# Fitting a minibinder to a family 92 glycosyltransferase

The surface this minibinder covers is a patchwork of strands, helices and connecting loops, with hydrophobic side chains lying among charged ones. It belongs to a glycosyltransferase family 92 protein from Strongyloidea, and the sequence used here may be a single domain of that protein.

Target sequence: MRYVQCCTSTNQLLAPKYRLSHCLSPLYGNGPKWLLFAEFIEHYKLMGVEYFYVYVKDIDDYSRRVLYDYVRTGEIETIFLRTNDRPGADYQFAAIHDCLHRSRHHSRYVIFGDLDERIVLSGTATLSDYVT

Starting binder, 64 residues long: RSHYILIIGFDEKPNPPYIKTPDGVKVERKPDGSLVVEMEDEVLELPKGTSKVIIPKEPIERIR

Modelled complex:
């Protein structure tokens, strides 16, 4: 029988890679989203977000290419939701639960929000400072 | 307005947990260490080791 040895468990191997990430509610619908998405990503990067979990239900081809550009730079990860397994399912709720499990050992803090929402802080604080 | 932005922290500080939510949002820590966040139209269970829950009340801009 073969299994994992305990001597590889320095707690540093479990330390989160990122301090602040964003779990974006599923993208859906046929309308173009690339500009709103790019502005969303750049806004949160300025606020100190280091990584994005982007859930996708529906997306137009051009916006999909913009997503993949961000994937190539290592800034986002895309998670495609399969729609045929549960008609009428609450994809936002499923995405939240998936992202909780996906992020909890990968990021110290995580934001859950929608594509059209921006947290705006007064003064010079970043979101990274705000969450501390 | 029925949807909130959530900020969730994991294992940063084991004690005390930091909870900052508006009125109408209830947070209860279960004996197993998980948190249940009860919002107006949904209930969310957060895993053990969640140390921070923040829902900003009104500092959110909506685009357009």
């Amino acid at each position: 029988m073969r299994y994992v040895q305990c001597c590889t468990s320095t707690n540093q191997l479990l330390a989160p890679k990122y301090r602040l990430s964003h779990c974006l509610s599923p993208l859906y619908g046929n309308g173009p989203k690339w500009l709103l998405f790019a502005e969303f990503i750049e806004h949160y990067k300025l606020m100190g977000v280091e990584y994005f979990y982007v859930y996708v239900k529906d997306i137009d081809d051009y916006s999909r290419r913009v997503l993949y550009d961000y994937v190539r730079t290592g800034e986002i990860e895309t998670i495609f939701l399969r729609t045929n397994d549960r008609p009428g399912a609450d994809y936002q709720f499923a995405a939240i639960h998936d992202c909780l499990h996906r992020s909890r050992h990968h990021s110290r803090y995580v934001i859950f929000g929608d594509l059209d929402e921006r947290i705006v802080l007064s003064g010079t604080a970043t979101l990274s400072d705000y969450v501390t | 307005r029925s949807h909130y932005i959530l900020i969730i922290g994991f294992d940063e500080k084991p004690n005390p947990p930091y909870i900052k939510t508006p009125d109408g949002v209830k947070v209860e820590r279960k004996p197993d260490g998980s948190l249940v966040v009860e919002m107006e139209d949904e209930v969310l269970e957060l895993p053990k080791g969640t140390s921070k829950v923040i829902i900003p009340k009104e500092p959110i801009e909506r685009i357009r």

Every structure and binding outcome below is computed, and none has been measured.

In the starting model, the binder's first strand makes backbone hydrogen bonds with target R108, V110 and F112, while its C-terminal stretch does the same with target D116, R118 and V120. Each trial makes one or more replacements in the running best and is judged against it.

## Trial 1: I8F

Adding I8F to the binder is predicted to make binding weaker. Binder I8, in the first strand, makes a backbone hydrogen bond with target V110 and rests against target F112. Phenylalanine keeps both and adds packing with target L100 and V110.

Elsewhere, though, binder L6 loses its packing with target F112, binder I7 leaves target Y130, and binder H3 loses its hydrogen bond to target D114. The ring may fit only at its neighbors' expense. The starting design remains the running best.

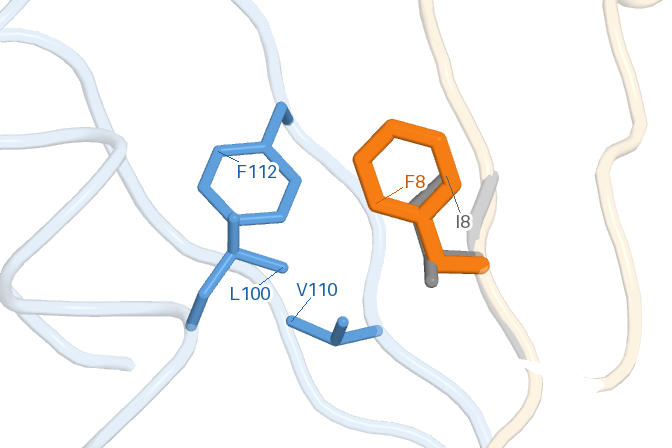
I8F beside target L100, V110 and F112, with the old side chain in gray, the new one in orange and target residues in blue. In every panel, a dashed line is a polar contact in that particular model; the text counts only contacts that most of the models share.

## Trial 2: T50I

Against this target, T50I is computed to be favorable. The binder's loop threonine has no steady contact with the target, and isoleucine just grazes target L100. Binder I7 and I8 gain packing with target I111 and L100 respectively, although binder H3, L46 and P47 give up contacts.

A more hydrophobic side chain here may help the first strand settle against the target. T50I is carried forward.

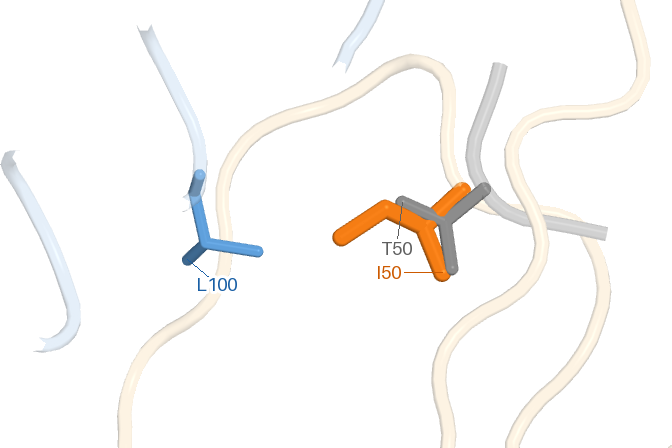
The T50I replacement with target L100.

## Trial 3: K13N

If the binder undergoes K13N, its complex with the target is expected to form more readily. Neither residue at this loop position touches the target consistently, but nearby binder D11 gains a hydrogen bond and packing with target Y109. The benefit may therefore be indirect, through the shape of the loop. K13N joins T50I in the running best.

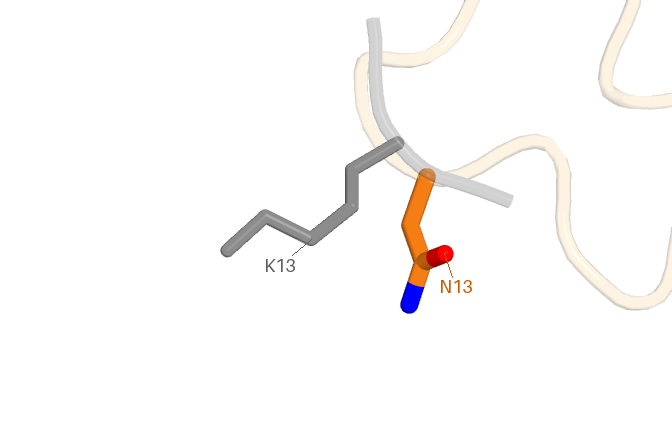
The K13N replacement, with no target residue near enough to draw.

## Trial 4: E61A

The computed verdict on E61A is neutral for binding. Binder E61, in the last strand, lies against target V120 and makes a backbone hydrogen bond with target R118. Alanine loses the packing but keeps the bond, suggesting that the backbone does the useful work here. The running best keeps E61.

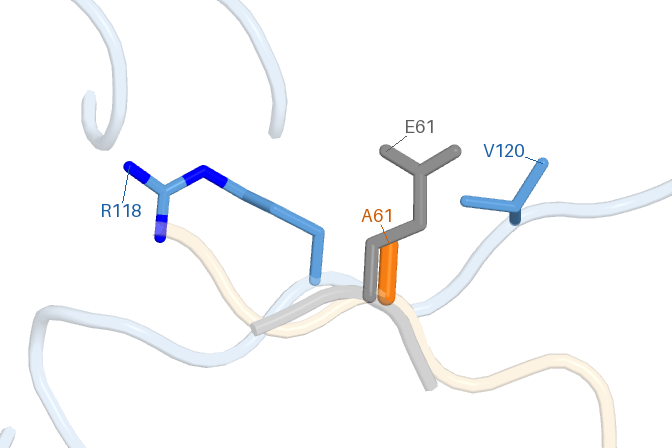
The E61A replacement with target R118 and V120.

## Trial 5: E45V

On this prediction, E45V would leave binding about the same. Glutamate and valine both only brush target H97 from this binder strand, so their different chemistry probably has little to act on. Binder P47 gains contact with target L100, while binder E42 loses target F93. The replacement is not kept.

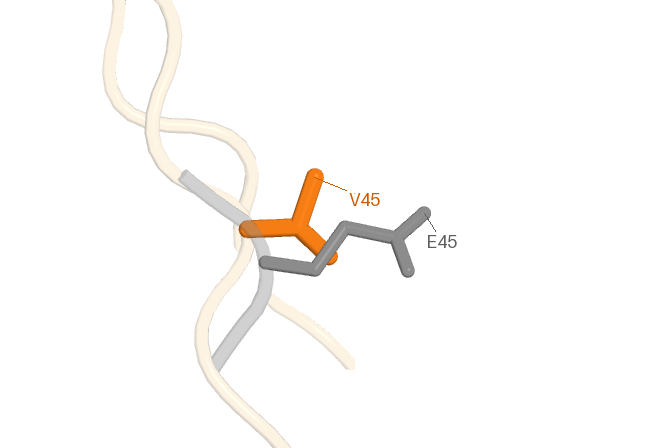
The E45V replacement, with no target residue within drawing range.

## Trial 6: I50E

When it comes to I50E, predicted binding gets far worse. Binder I50 lightly touches target L100, but with glutamate the binder cannot be placed reliably, so there are no new contacts to read. One plausible cause is the cost of bringing a charge, which prefers water, close to a hydrophobic patch. I50 stays.

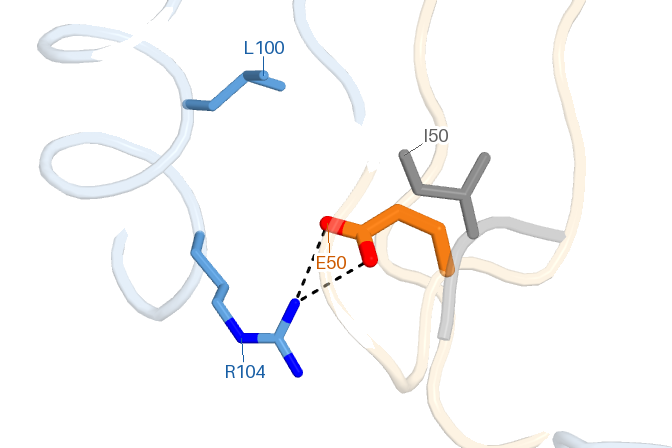
The I50E replacement with target L100 and R104.

## Trial 7: H3Y

Putting H3Y into the binder is expected to weaken binding. In the binder's N-terminal loop, histidine and tyrosine alike make only glancing contact with target D114 and E117.

Farther away, binder D11 loses its salt bridge with target R108 and its contacts with target Y109. Those losses may outweigh gains at binder P47, G49 and I54, but the local contacts do not explain the result. H3 is retained.

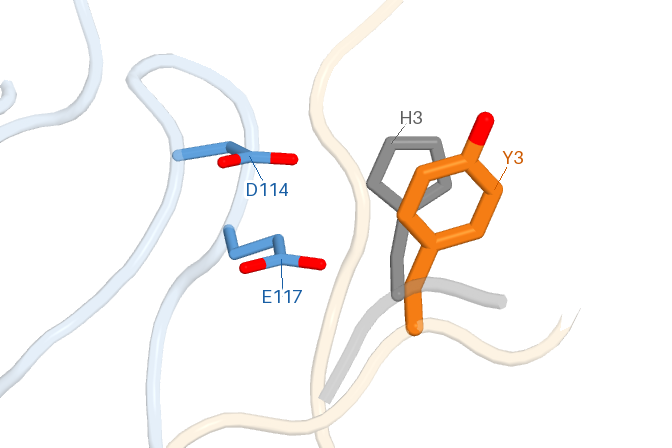
The H3Y replacement with target D114 and E117.

## Trial 8: L6I, P59N and I63R

Together, L6I, P59N and I63R are predicted to be favorable against this target. In the first strand, binder I6 keeps leucine's backbone bond with target F112 but loses its packing there. In a loop, binder N59 keeps proline's backbone bond with target V120 and adds contact with target L121.

Near the C terminus, binder R63 preserves isoleucine's contacts with target L36, D116 and R118 and adds a salt bridge to target E39. Arginine's long chain can pack while its tip pairs with an acid, which may offset the nearby positive charge of target R118. No single replacement can be credited, and all three are carried forward.

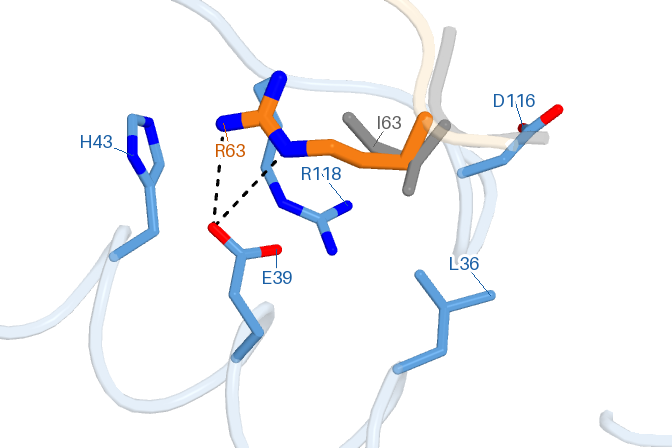
The I63R replacement with target L36, E39, H43, D116 and R118.

## Trial 9: I5V, L46P and R63L

If the binder takes on I5V, L46P and R63L, the complex is predicted to form far less readily. Beforehand, binder I5 nestles against target E117 and I119, binder L46 grazes target L100, and binder R63 pairs with target E39. The variant yields no trustworthy bound structure.

Valine shortens a packing side chain in a loop, proline removes a backbone hydrogen bond donor from a strand, and leucine cannot form a salt bridge. Any of these could contribute, and none is kept.

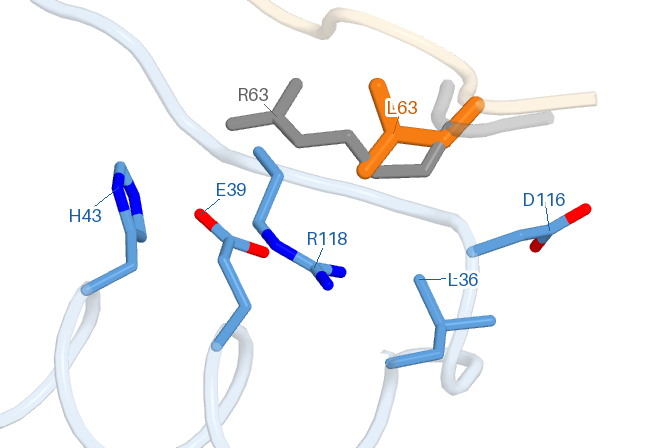
The R63L replacement with target L36, E39, H43, D116 and R118.

## Trial 10: I8Y

For I8Y, the modelled verdict is strongly destabilizing for binding. Binder I8 now fits against target L100, V110 and F112. Tyrosine retains the backbone bond with V110 but loses the packing there, while binder I7 and L44 slip away from target Y130 and I96 respectively.

Since phenylalanine also fares worse, the site probably has too little room for a ring, and burying a hydroxyl may add to the cost. I8 stays.

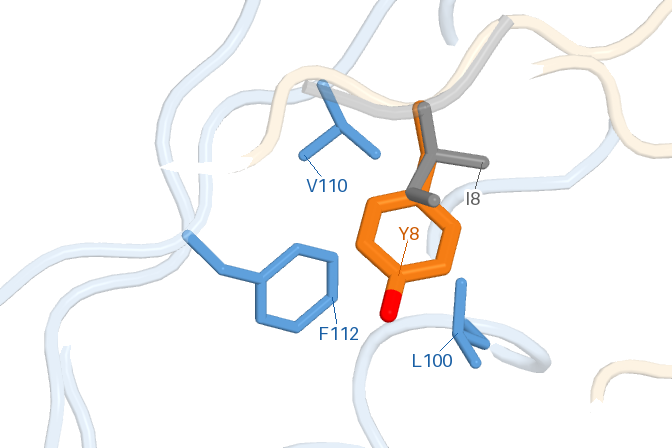
The I8Y replacement with target L100, V110 and F112.

## Trial 11: I50L

On this prediction, I50L would make little difference to binding. The binder's loop residue trades a faint contact with target L100 for one with target R104, and binder P47 and G49 pick up contacts with those same residues. Set beside threonine and glutamate, this suggests that hydrophobic character matters more here than exact shape. The running best keeps I50.

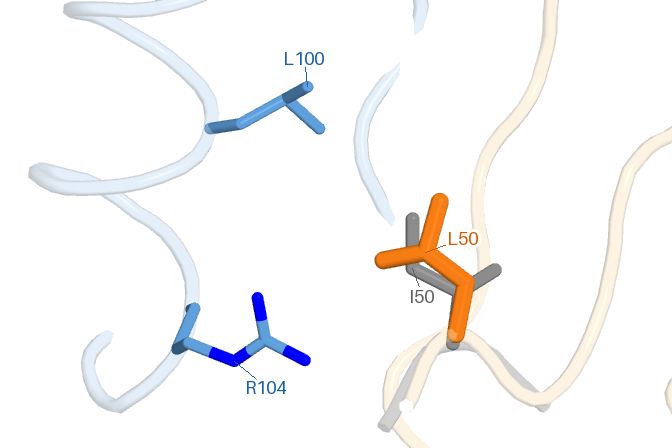
The I50L replacement with target L100 and R104.

## Trial 12: H3R, I8F and I60D

With H3R, I8F and I60D, computed binding gets far worse. Binder R3 lacks histidine's hydrogen bond to target D114, and binder F8 loses packing with target V110. At binder position 60, a marginal contact shifts from target R118 to V120.

On either side of it, binder N59 and E61 lose their backbone bonds to target V120 and R118, suggesting that the last strand is peeling away. I8F is unfavorable alone in the starting design, but the blame here cannot be apportioned. All three are dropped.

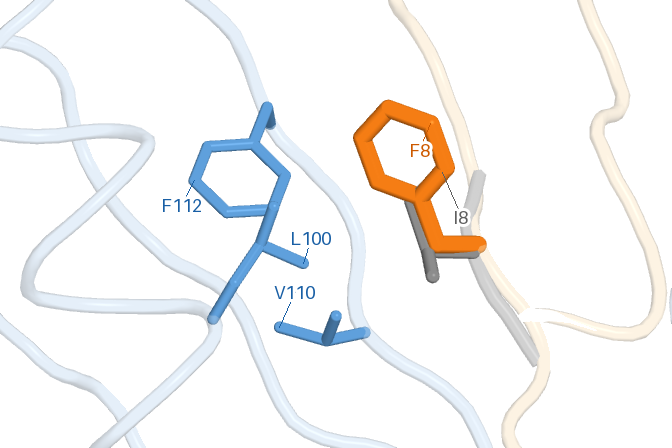
The I8F replacement with target L100, V110 and F112.

## Trial 13: D11L

Adding D11L is predicted to make binding weaker. Binder D11 skims target P16 and R108 from its loop, whereas leucine finds no lasting contact. Aspartate may suit the positive charge of target R108 or support the loop's shape, though such light contacts leave the reason uncertain. D11 remains.

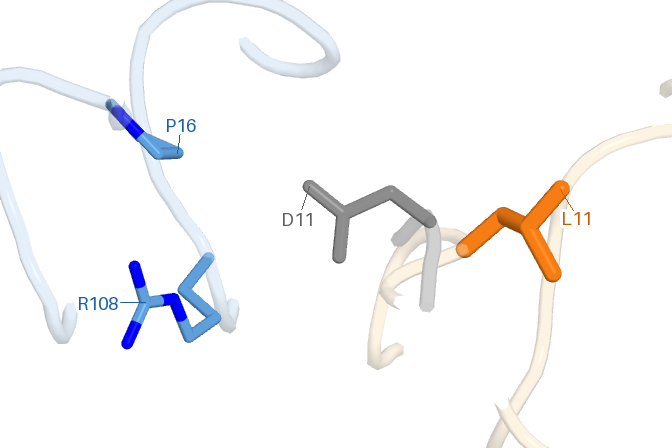
The D11L replacement with target P16 and R108.

## Trial 14: P56S

Against this target, P56S is modelled as unfavorable. Binder P56, in a loop, leans on target Y130, which serine hardly reaches. Binder H3 also loses its bond to target D114. Proline stiffens loops and sits well against aromatic rings, and serine probably sacrifices both advantages. P56 is kept.

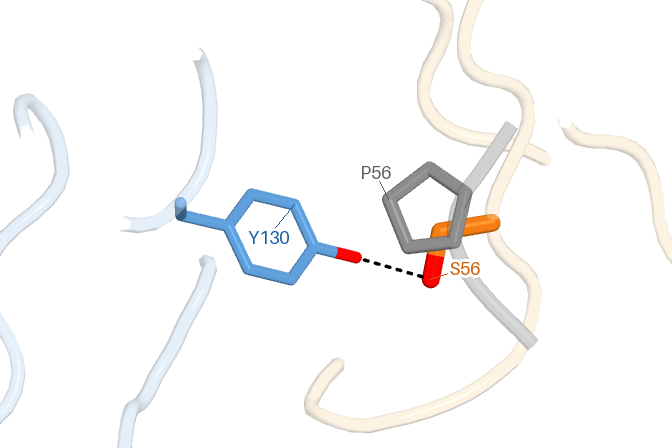
The P56S replacement with target Y130.

## Trial 15: N59W

If the binder undergoes N59W, the complex is expected to form less readily. The backbone bond from this loop to target V120 survives, but tryptophan contacts target Y130 in place of asparagine's partner, target L121. The bulky ring may be a poorer fit beside the paired backbones. N59 stays.

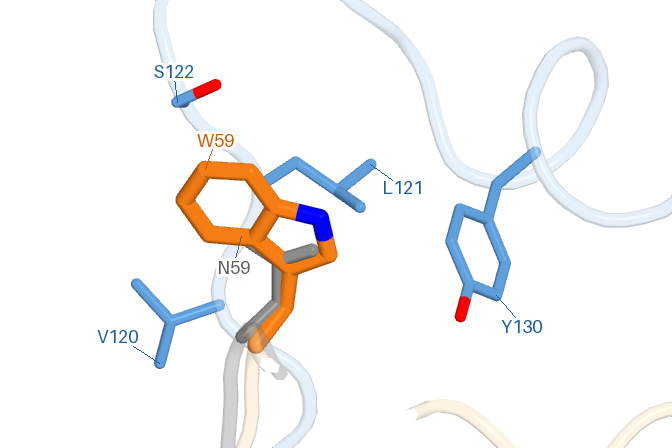
The N59W replacement with target V120, L121, S122 and Y130.

## Trial 16: E61A

Tried in the updated running best, E61A again receives a predicted verdict of neutral. As before, alanine gives up packing with target V120 and preserves the backbone bond with target R118. Binder R1 and D11 gain polar contacts without a clear net benefit. The repeat suggests that this side chain is dispensable, though the running best is unchanged.

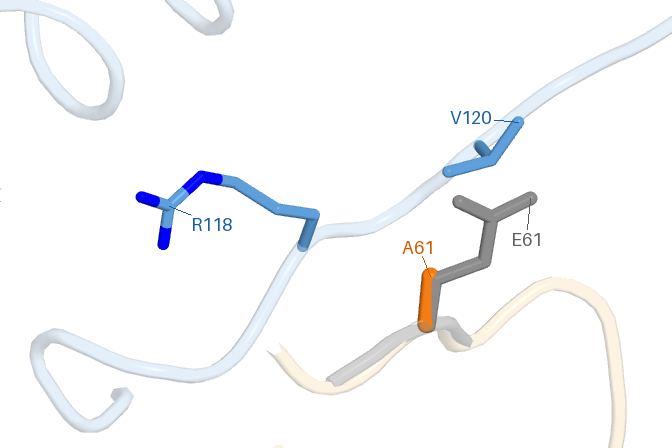
The E61A replacement beside target R118 and V120.

## Trial 17: E12N, R63Y and R64L

On this prediction, E12N, R63Y and R64L together would make binding weaker. All lie in binder loops. Asparagine loses binder E12's salt bridge with target R108. Tyrosine keeps binder R63's backbone bond with target D116 but loses target E39 and L36. Binder position 64 has no steady contact either way.

The lost charge pairs are a likely cause, although their effects are not separated. None of these replacements is kept.

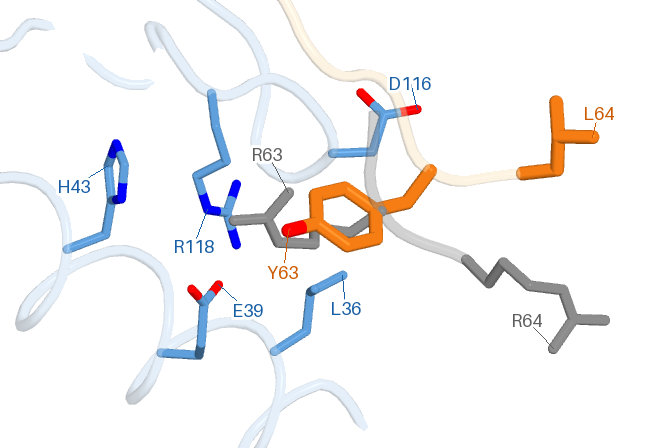
The R63Y and R64L replacements with target L36, E39, H43, D116 and R118.

## The final design

The overall best comes from trial 8 and carries L6I, K13N, T50I, P59N and I63R. It is predicted to bind far better than the start, with a confidently modelled interface.

Final sequence: RSHYIIIIGFDENPNPPYIKTPDGVKVERKPDGSLVVEMEDEVLELPKGISKVIIPKENIERRR

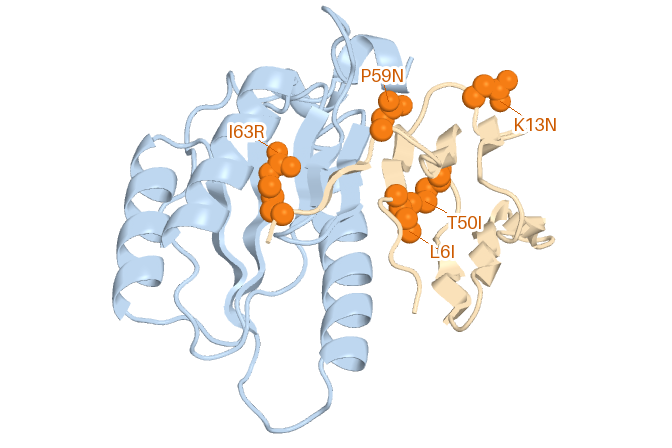
The whole final complex, with the target in pale blue, the binder in pale orange and the side chains that differ from the start as orange spheres.

## What this target wants from a binder

The predictions favor backbone pairing along two stretches: binder positions 6, 8 and 10 with target F112, V110 and R108, and binder positions 59, 61 and 63 with target V120, R118 and D116. Binder I7 and F10 add hydrophobic packing, though neither is varied here.

Around target L100, the predictions favor aliphatic side chains: isoleucine at binder position 8, and isoleucine or leucine at 50. They also prefer binder P56 against target Y130, along with binder H3, D11 and N13. Binder E12 and R63 complement target R108 and E39, though the evidence for them comes from combined replacements. Binder positions 45 and 61 tolerate valine and alanine respectively.

In the binder, the predictions argue against aromatic rings at 8, glutamate at 50, tyrosine at 3, leucine at 11, serine at 56 and tryptophan at 59. A larger side chain can gain contacts and still lower predicted affinity, so the favored choice is one that fits its own site and leaves the surrounding contacts intact.